The target is a MIP18 family-like domain-containing protein.

Target sequence: MNNNDTVLDALSEVVDPEMGISVTELGLIYGVERKQGHVEVTMTLTSPGCPVAPEIMAAVHRAALSVEDVESVHVNLTFSPVWNPRIHATEDAQMELGVF

Starting nanobody, numbered sequentially along the chain: EVQLVESGGGVVQPGGSLRLSCAASGFTISSNIMYWYRQAAGIERELIASISIRGSKYYVKSVKGRFTISRDNSENTMYLQMNSLRAEDTGLYYCAKIQPVPDSDDPYGPSFPKYWGQGTLVTVSS

The two are predicted to dock like this:
């Protein structure tokens, strides 16, 4: 099993407090790169003006750092591409959001 | 280092099928949202399909029902199965992933996925 899977499992526990849906279900995690105890997480937010951005990013950082053998974490915020729930969110999350 | 190598393109008649492959090295495909783009002559690259980390699949309307994106994590390879091909599907096909953006001081990083290969050509002609 690749160690990236354990990081992704930890990230699934992080919930967007405004939507009540996991960041992984929303498709806010664009990628995870793990190299020798360092983890780079690339993520976005549901909007550029999200007032809880620091809270979500801090939660993602803490979750990734909690994984065994992870020594450091960097969380990259990007809006390229802009989050689109029809593209990025799981079918279950799209149903919860009312997006068809 | 990150590399993406597309293959499987060729010449096919309308109604035919092709399977494109995207072999990845330097990163894990299942840990990244992955994309297929295509570029027809004289127009910009367009997104045609994506697969999320959780395995959710997206297709633009023009290919939905005809194309299927998938991945094989043991081979670190993504695929695009293209059925019922049409002349308008002719173009250069690229796989892509998002390049990580350095440091939080650049919140408006690159607008497009940056890691992709040289592409594989699909020609649909009678």
């Amino acid at each position: 099993m690749n160690n990236n899977d354990t990081v992704l499992d930890a990230l699934s526990e992080v919930v967007d407090p405004e939507m009540g849906i996991s960041v992984t279900e929303l498709g806010l995690i664009y990628g995870v790169e793990r190299k020798q105890g360092h983890v780079e997480v690339t993520m976005t937010l549901t909007s550029p003006g999200c007032p809880v951005a620091p809270e979500i990013m801090a939660a993602v950082h803490r979750a990734a750092l909690s994984v065994e053998d992870v020594e450091s974490v960097h969380v990259n915020l990007t809006f390229s591409p802009v989050w689109n729930p029809r593209i990025h969110a799981t079918e279950d999350a799209q149903m919860e959001l009312g997006v068809f | 280092e990150v590399q993406l190598v597309e293959s499987g393109g060729g010449v096919v008649q309308p109604g035919g099928s092709l399977r494109l492959s995207c072999a990845a090295s330097g990163f894990t495909i299942s840990s990244n949202i992955m994309y297929w783009y295509r570029q027809a002559a004289g127009i910009e690259r367009e997104l045609i399909a994506s697969i999320s980390i959780r395995g959710s699949k997206y297709y633009v309307k023009s290919v939905k029902g005809r194309f299927t994106i998938s991945r094989d994590n043991s081979e670190n390879t993504m695929y695009l199965q293209m059925n019922s091909l049409r002349a308008e599907d002719t173009g250069l096909y690229y796989c892509a992933k998002i390049q990580p953006v350095p440091d939080s001081d650049d919140p408006y990083g690159p607008s497009f996925p940056k890691y992709w290969g040289q592409g594989t050509l699909v020609t649909v002609s009678s």

Every complex described here is a computed model, and every binding outcome is a prediction, not a measurement.

What happens when D106P puts a proline into the binder's CDR3 loop? Predicted affinity is lower, so the starting design remains the parent sequence, on which the next trial builds. Neither version can be placed reliably on the target, so contacts cannot explain the difference.

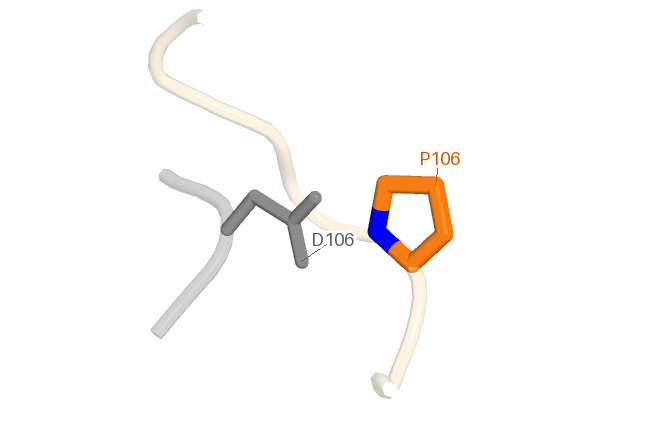
D106P, with the old binder laid onto the new pose, the old side chain gray and the new one orange; target residues, blue in close-ups, are too distant to appear here. These views use one predicted model apiece and draw its polar contacts as dashes; some don't hold up in repeat predictions, and the text doesn't count them.

What about P107Y, which replaces the neighbouring proline with tyrosine? This also lowers predicted affinity and is dropped. The binder still has no dependable position from which to read a cause.

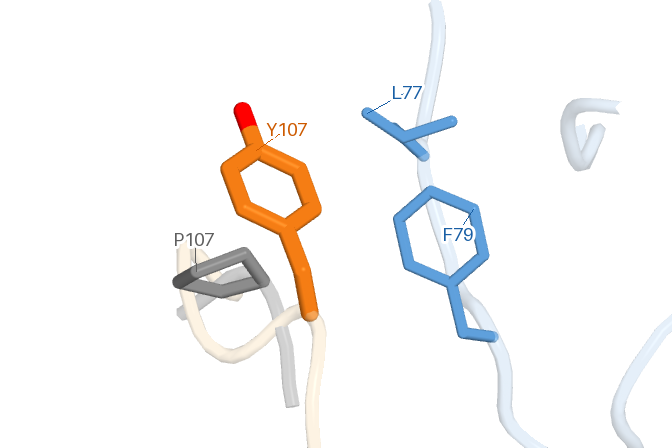
P107Y with target residues L77 and F79.

How does the binder respond to R54L in CDR2 together with P110S in CDR3? Predicted affinity is higher, and the pair enters the parent sequence. A credible complex now emerges, with binder L54 resting against target T24, E25 and T90, while binder S110 makes no lasting contact. Leucine may fit that patch better than a long, charged arginine, or serine may free the loop's backbone; the trial cannot separate the two.

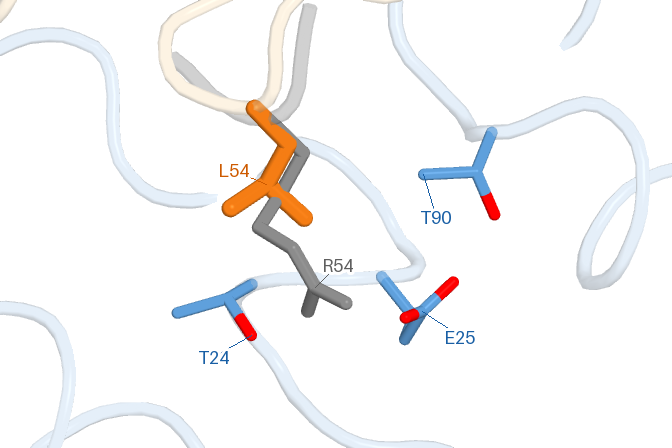
R54L with target residues T24, E25 and T90.

What follows from S31T in CDR1 and Y108S in CDR3? The pair raises predicted affinity and is kept. Binder T31 retains serine's packing against target N4 and V32 and its backbone pairing with V32. It gives up a hydrogen bond to N4, but adds one to the V32 backbone and reaches target L8, plausibly through its extra methyl group. Binder position 108 has no consistent partner before or after, though an indirect contribution is possible.

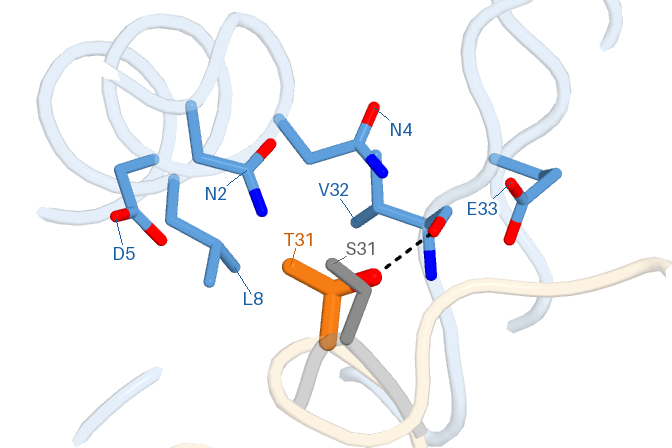
S31T among target residues including N4, L8 and V32.

What does P102Y do in CDR3? Predicted affinity is lower, so proline stays. Binder P102 has no regular contact, and tyrosine only grazes target N76 and L77, while binder F112 loses its packing against target P81. The proline may matter for the loop's shape.

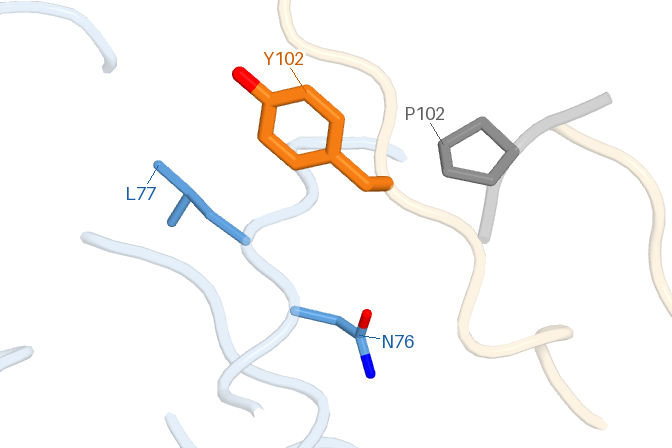
P102Y near target N76 and L77, with the old binder laid onto the new pose.

And if Y58F in CDR2 is combined with I98E in CDR3? Predicted affinity falls, and neither is kept. Binder F58 still meets target I87, and binder E98 still meets target Y30 and P81, but binder F112 comes away from target S80 and P81. A charge probably sits poorly against the tyrosine and proline rings, although the hydroxyl lost at binder position 58 may also count.

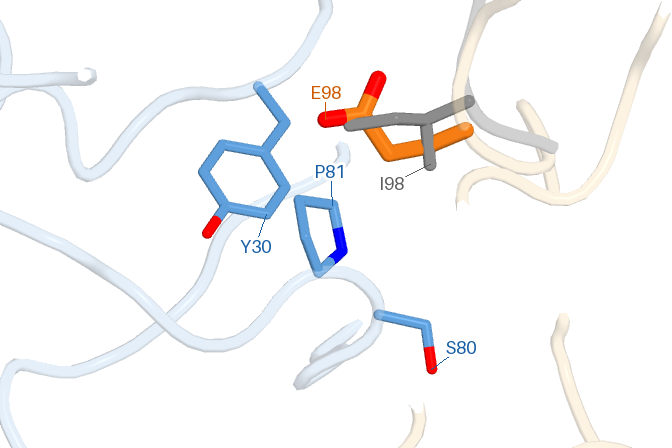
I98E with target residues Y30, S80 and P81.

How does CDR1 take T28K and N32M? The result is lower predicted affinity, and the parent sequence stands. Binder M32 packs against target G31 and E33, which asparagine only brushes. However, binder K28 loses threonine's hydrogen bonds to target N4 and E33, and binder T31 loses its packing on target N4, L8 and V32. The longer side chains may unseat a closely fitted loop.

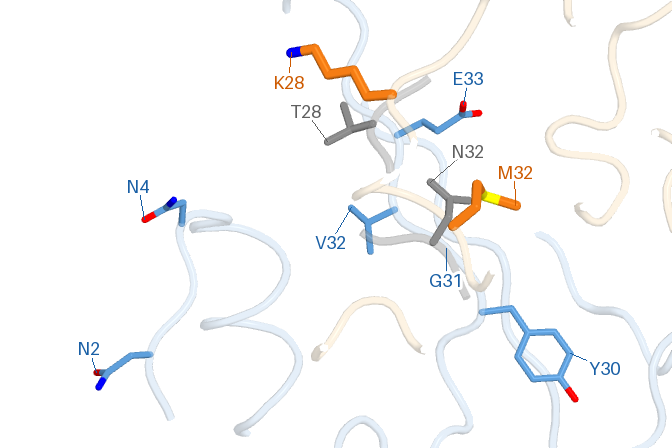
T28K and N32M with target residues including N4, G31 and E33.

What does D106P do in the present parent sequence? This time predicted affinity is higher, and the change is carried forward. Neither aspartate nor proline holds a target contact here, but binder P100 now packs against target T42. Proline restricts the backbone and may steady a useful loop shape. Its opposite effect in the starting design suggests that the benefit depends on the intervening changes.

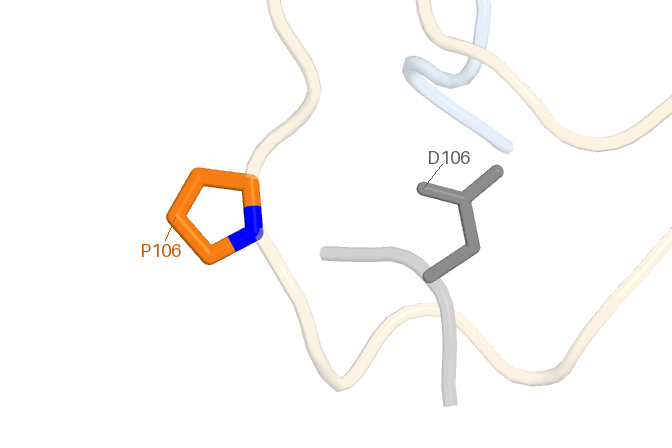
D106P, with the old binder laid onto the new pose and no target residue near enough to draw.

What comes of pairing F27K in CDR1 with Y58F? Predicted affinity is much lower, and both are discarded. Binder position 27 shifts from skimming target E33 to skimming N2, N4 and D5, while binder F58 stays against target I87. Binder D103 gains a hydrogen bond to target H74, but binder T28 loses its bonds to target N4 and E33, and binder T31 loses one to N4. The phenylalanine at 27 may support CDR1 from within, though its role is not isolated.

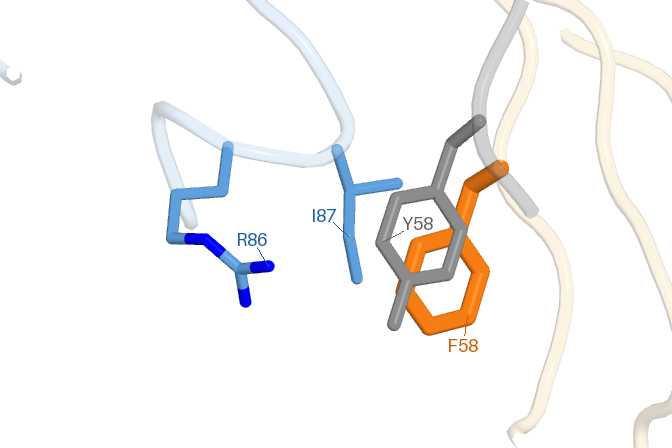
Y58F with target residues R86 and I87.

Where do I53F and Y58H, both in CDR2, take the design? To far lower predicted affinity, so neither is adopted. In the parent sequence, binder I53 nestles against target L8 and I29, and binder Y58 against target I87; the variant has no reliable placement. Phenylalanine may be too bulky for the first patch, or histidine too polar for the second.

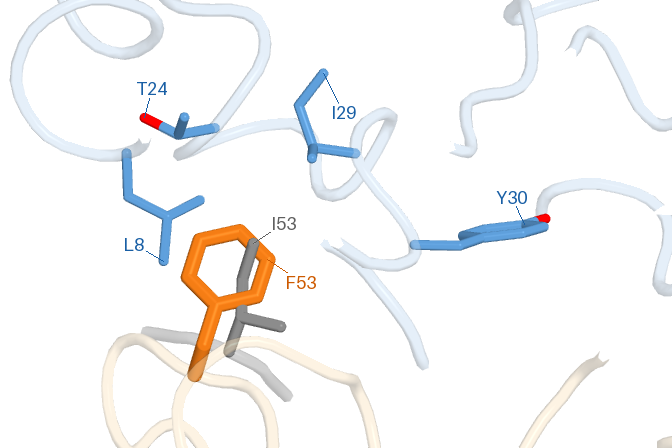
I53F with target residues L8, T24, I29 and Y30.

What is the effect of Y35I in CDR1 with P113T in CDR3? Predicted affinity drops sharply, and the pair is set aside. Binder Y35 lies lightly against target P81 and H88, and binder P113 against target S80, yet without them the complex becomes uncertain. Such faint contacts do not explain so large a loss; either residue might help hold the loops in shape.

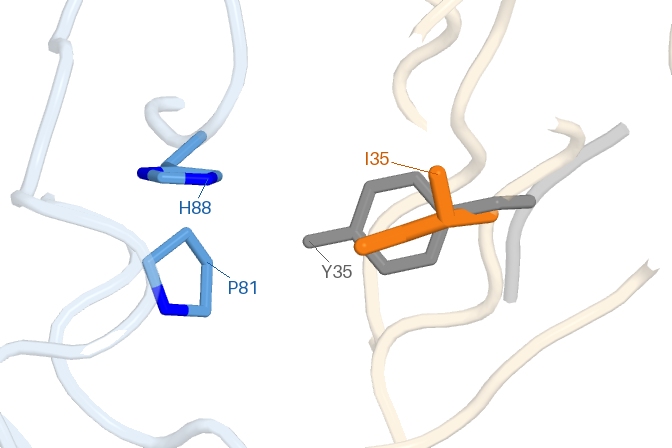
Y35I with target residues P81 and H88.

What if S56K in CDR2 accompanies another try at P107Y? Predicted affinity is higher, and both join the parent sequence. Where serine only skims target A89, T90 and E91, binder K56 hydrogen-bonds to the backbone of target R86 and A89, as suits a long side chain ending in an amine. Binder Y107 trades proline's contact with target S80 for packing on P48 and F79 and a hydrogen bond to the P48 backbone.

Nearby, binder V101 gains a backbone hydrogen bond to target N76 and packing on T78, and binder D103 bonds to target H74, while binder P100 leaves target T42. Either change, or both, could account for the gain.

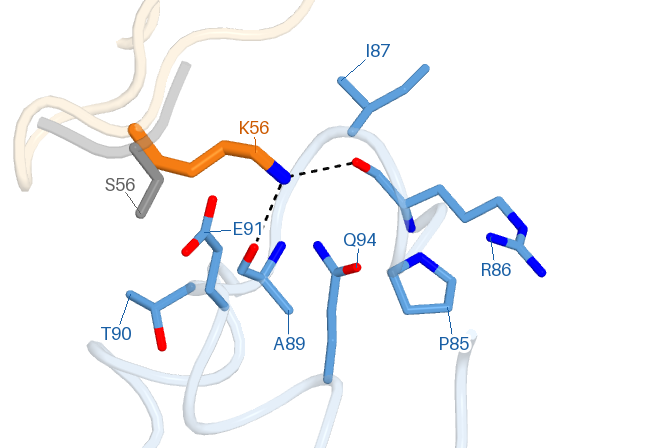
S56K among target residues including R86, A89, T90 and E91.

How do two histidines, L54H and Y58H, fare in CDR2? They give much lower predicted affinity and are not retained. Binder L54 ordinarily packs against target T24 and E25, and binder Y58 against target I87, but the variant cannot be positioned with confidence. Polar rings may be poor substitutes at these packing sites. Both trials containing Y58H lose the pose, though neither tests it alone.

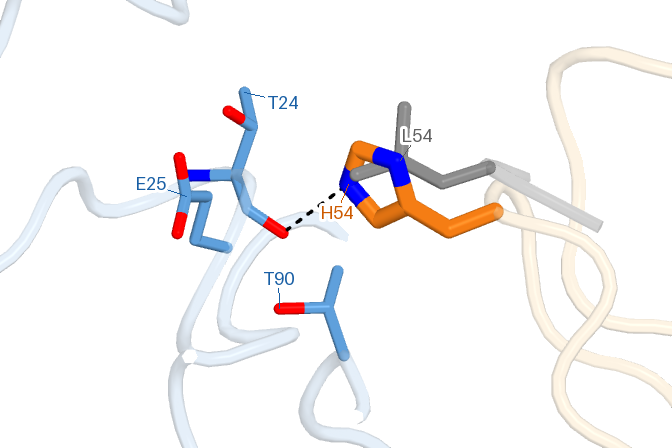
L54H with target residues T24, E25 and T90.

What does P102Y do now that CDR3 has changed around it? Predicted affinity is far lower, and proline again stays. Neither residue holds a steady contact, yet with tyrosine, binder V101 lets go of target N76 and T78, and binder D103 loses its hydrogen bond to target H74. As before, proline seems to position other parts of the loop.

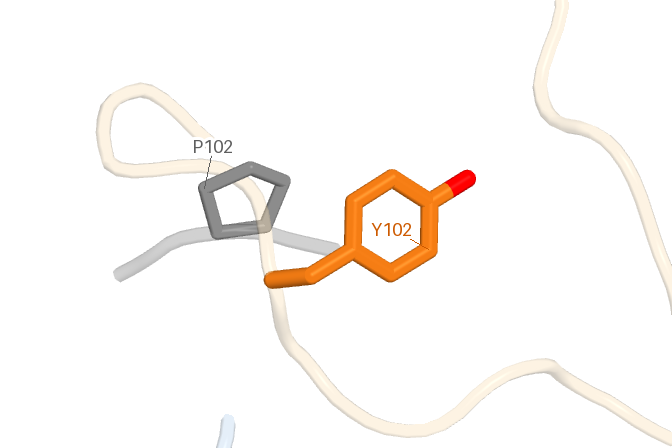
P102Y, with no target residue close enough to draw.

What difference does I98V make, trimming one carbon from a CDR3 side chain? Predicted affinity rises, and valine is kept. Binder position 98 holds on to target Y30 and exchanges P81 for T42. Binder L47, Y58 and P102 gain packing against target I87, R86 and H74, respectively, while binder L54 leaves target E25 and binder V101 leaves target N76 and T78. A smaller, still nonpolar residue appears to let the interface resettle.

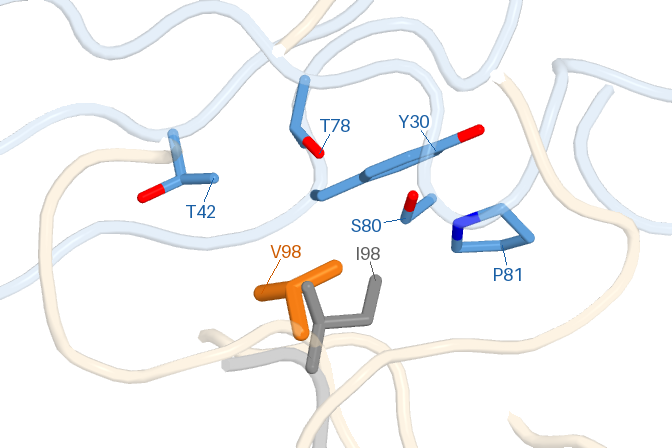
I98V with target residues including Y30, T42 and P81.

And what happens with D103S in CDR3? Predicted affinity is much lower, so aspartate remains. Binder D103 now packs against and hydrogen-bonds to target T78, whereas serine finds no stable partner. Binder L47, V98 and P102 also lose their respective contacts with target I87, T42 and H74. Aspartate's reach and charge probably help anchor the loop.

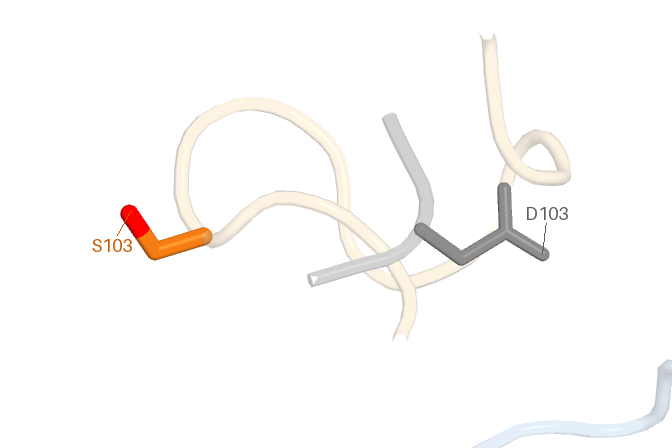
D103S, with the old binder laid onto the new pose and no target residue within drawing range.

The best design overall carries S31T, R54L, S56K, I98V, D106P, P107Y, Y108S and P110S. Its predicted affinity is far higher than that of the start, and its interface is modelled with confidence.

Final sequence: EVQLVESGGGVVQPGGSLRLSCAASGFTISTNIMYWYRQAAGIERELIASISILGKKYYVKSVKGRFTISRDNSENTMYLQMNSLRAEDTGLYYCAKVQPVPDSDPYSGSSFPKYWGQGTLVTVSS

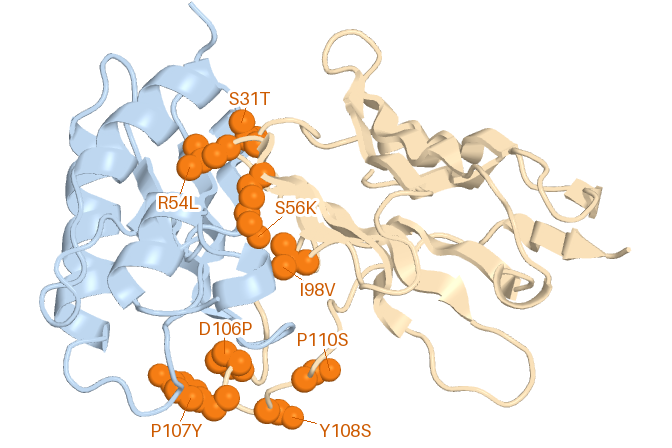
The whole final complex, with the target pale blue, the binder pale orange and side chains that differ from the start as orange spheres.

So what does this target want from a binder? In CDR1, the predictions favor compact hydrogen-bonding residues: binder T28, T31 and N32 between them engage target N4, L8, V32 and E33. Binder I33 pairs backbones with target Y30, and binder Y35 meets target P81 and H88. Nonpolar packing is favored from binder I53 on target L8 and I29, binder L47 and Y58 on target I87, and a small V98 on target Y30 and T42. A long hydrogen-bond donor, binder K56, reaches the backbone of target R86 and I87.

Further along CDR3, the predictions favor prolines at 102 and 106, aspartate at 103 facing target T78, and an aromatic ring at 107 against target P48, L77 and F79. Binder P106 and S110 both form backbone hydrogen bonds with target F79, and S110 also with target V82.

The predictions argue most directly against tyrosine at binder position 102 and serine at 103. On the less certain evidence of paired changes, they also disfavor charges at 27, 28 and 98, larger residues at 32 and 53, histidine at 54, histidine or phenylalanine at 58, and the combination of Y35I with P113T.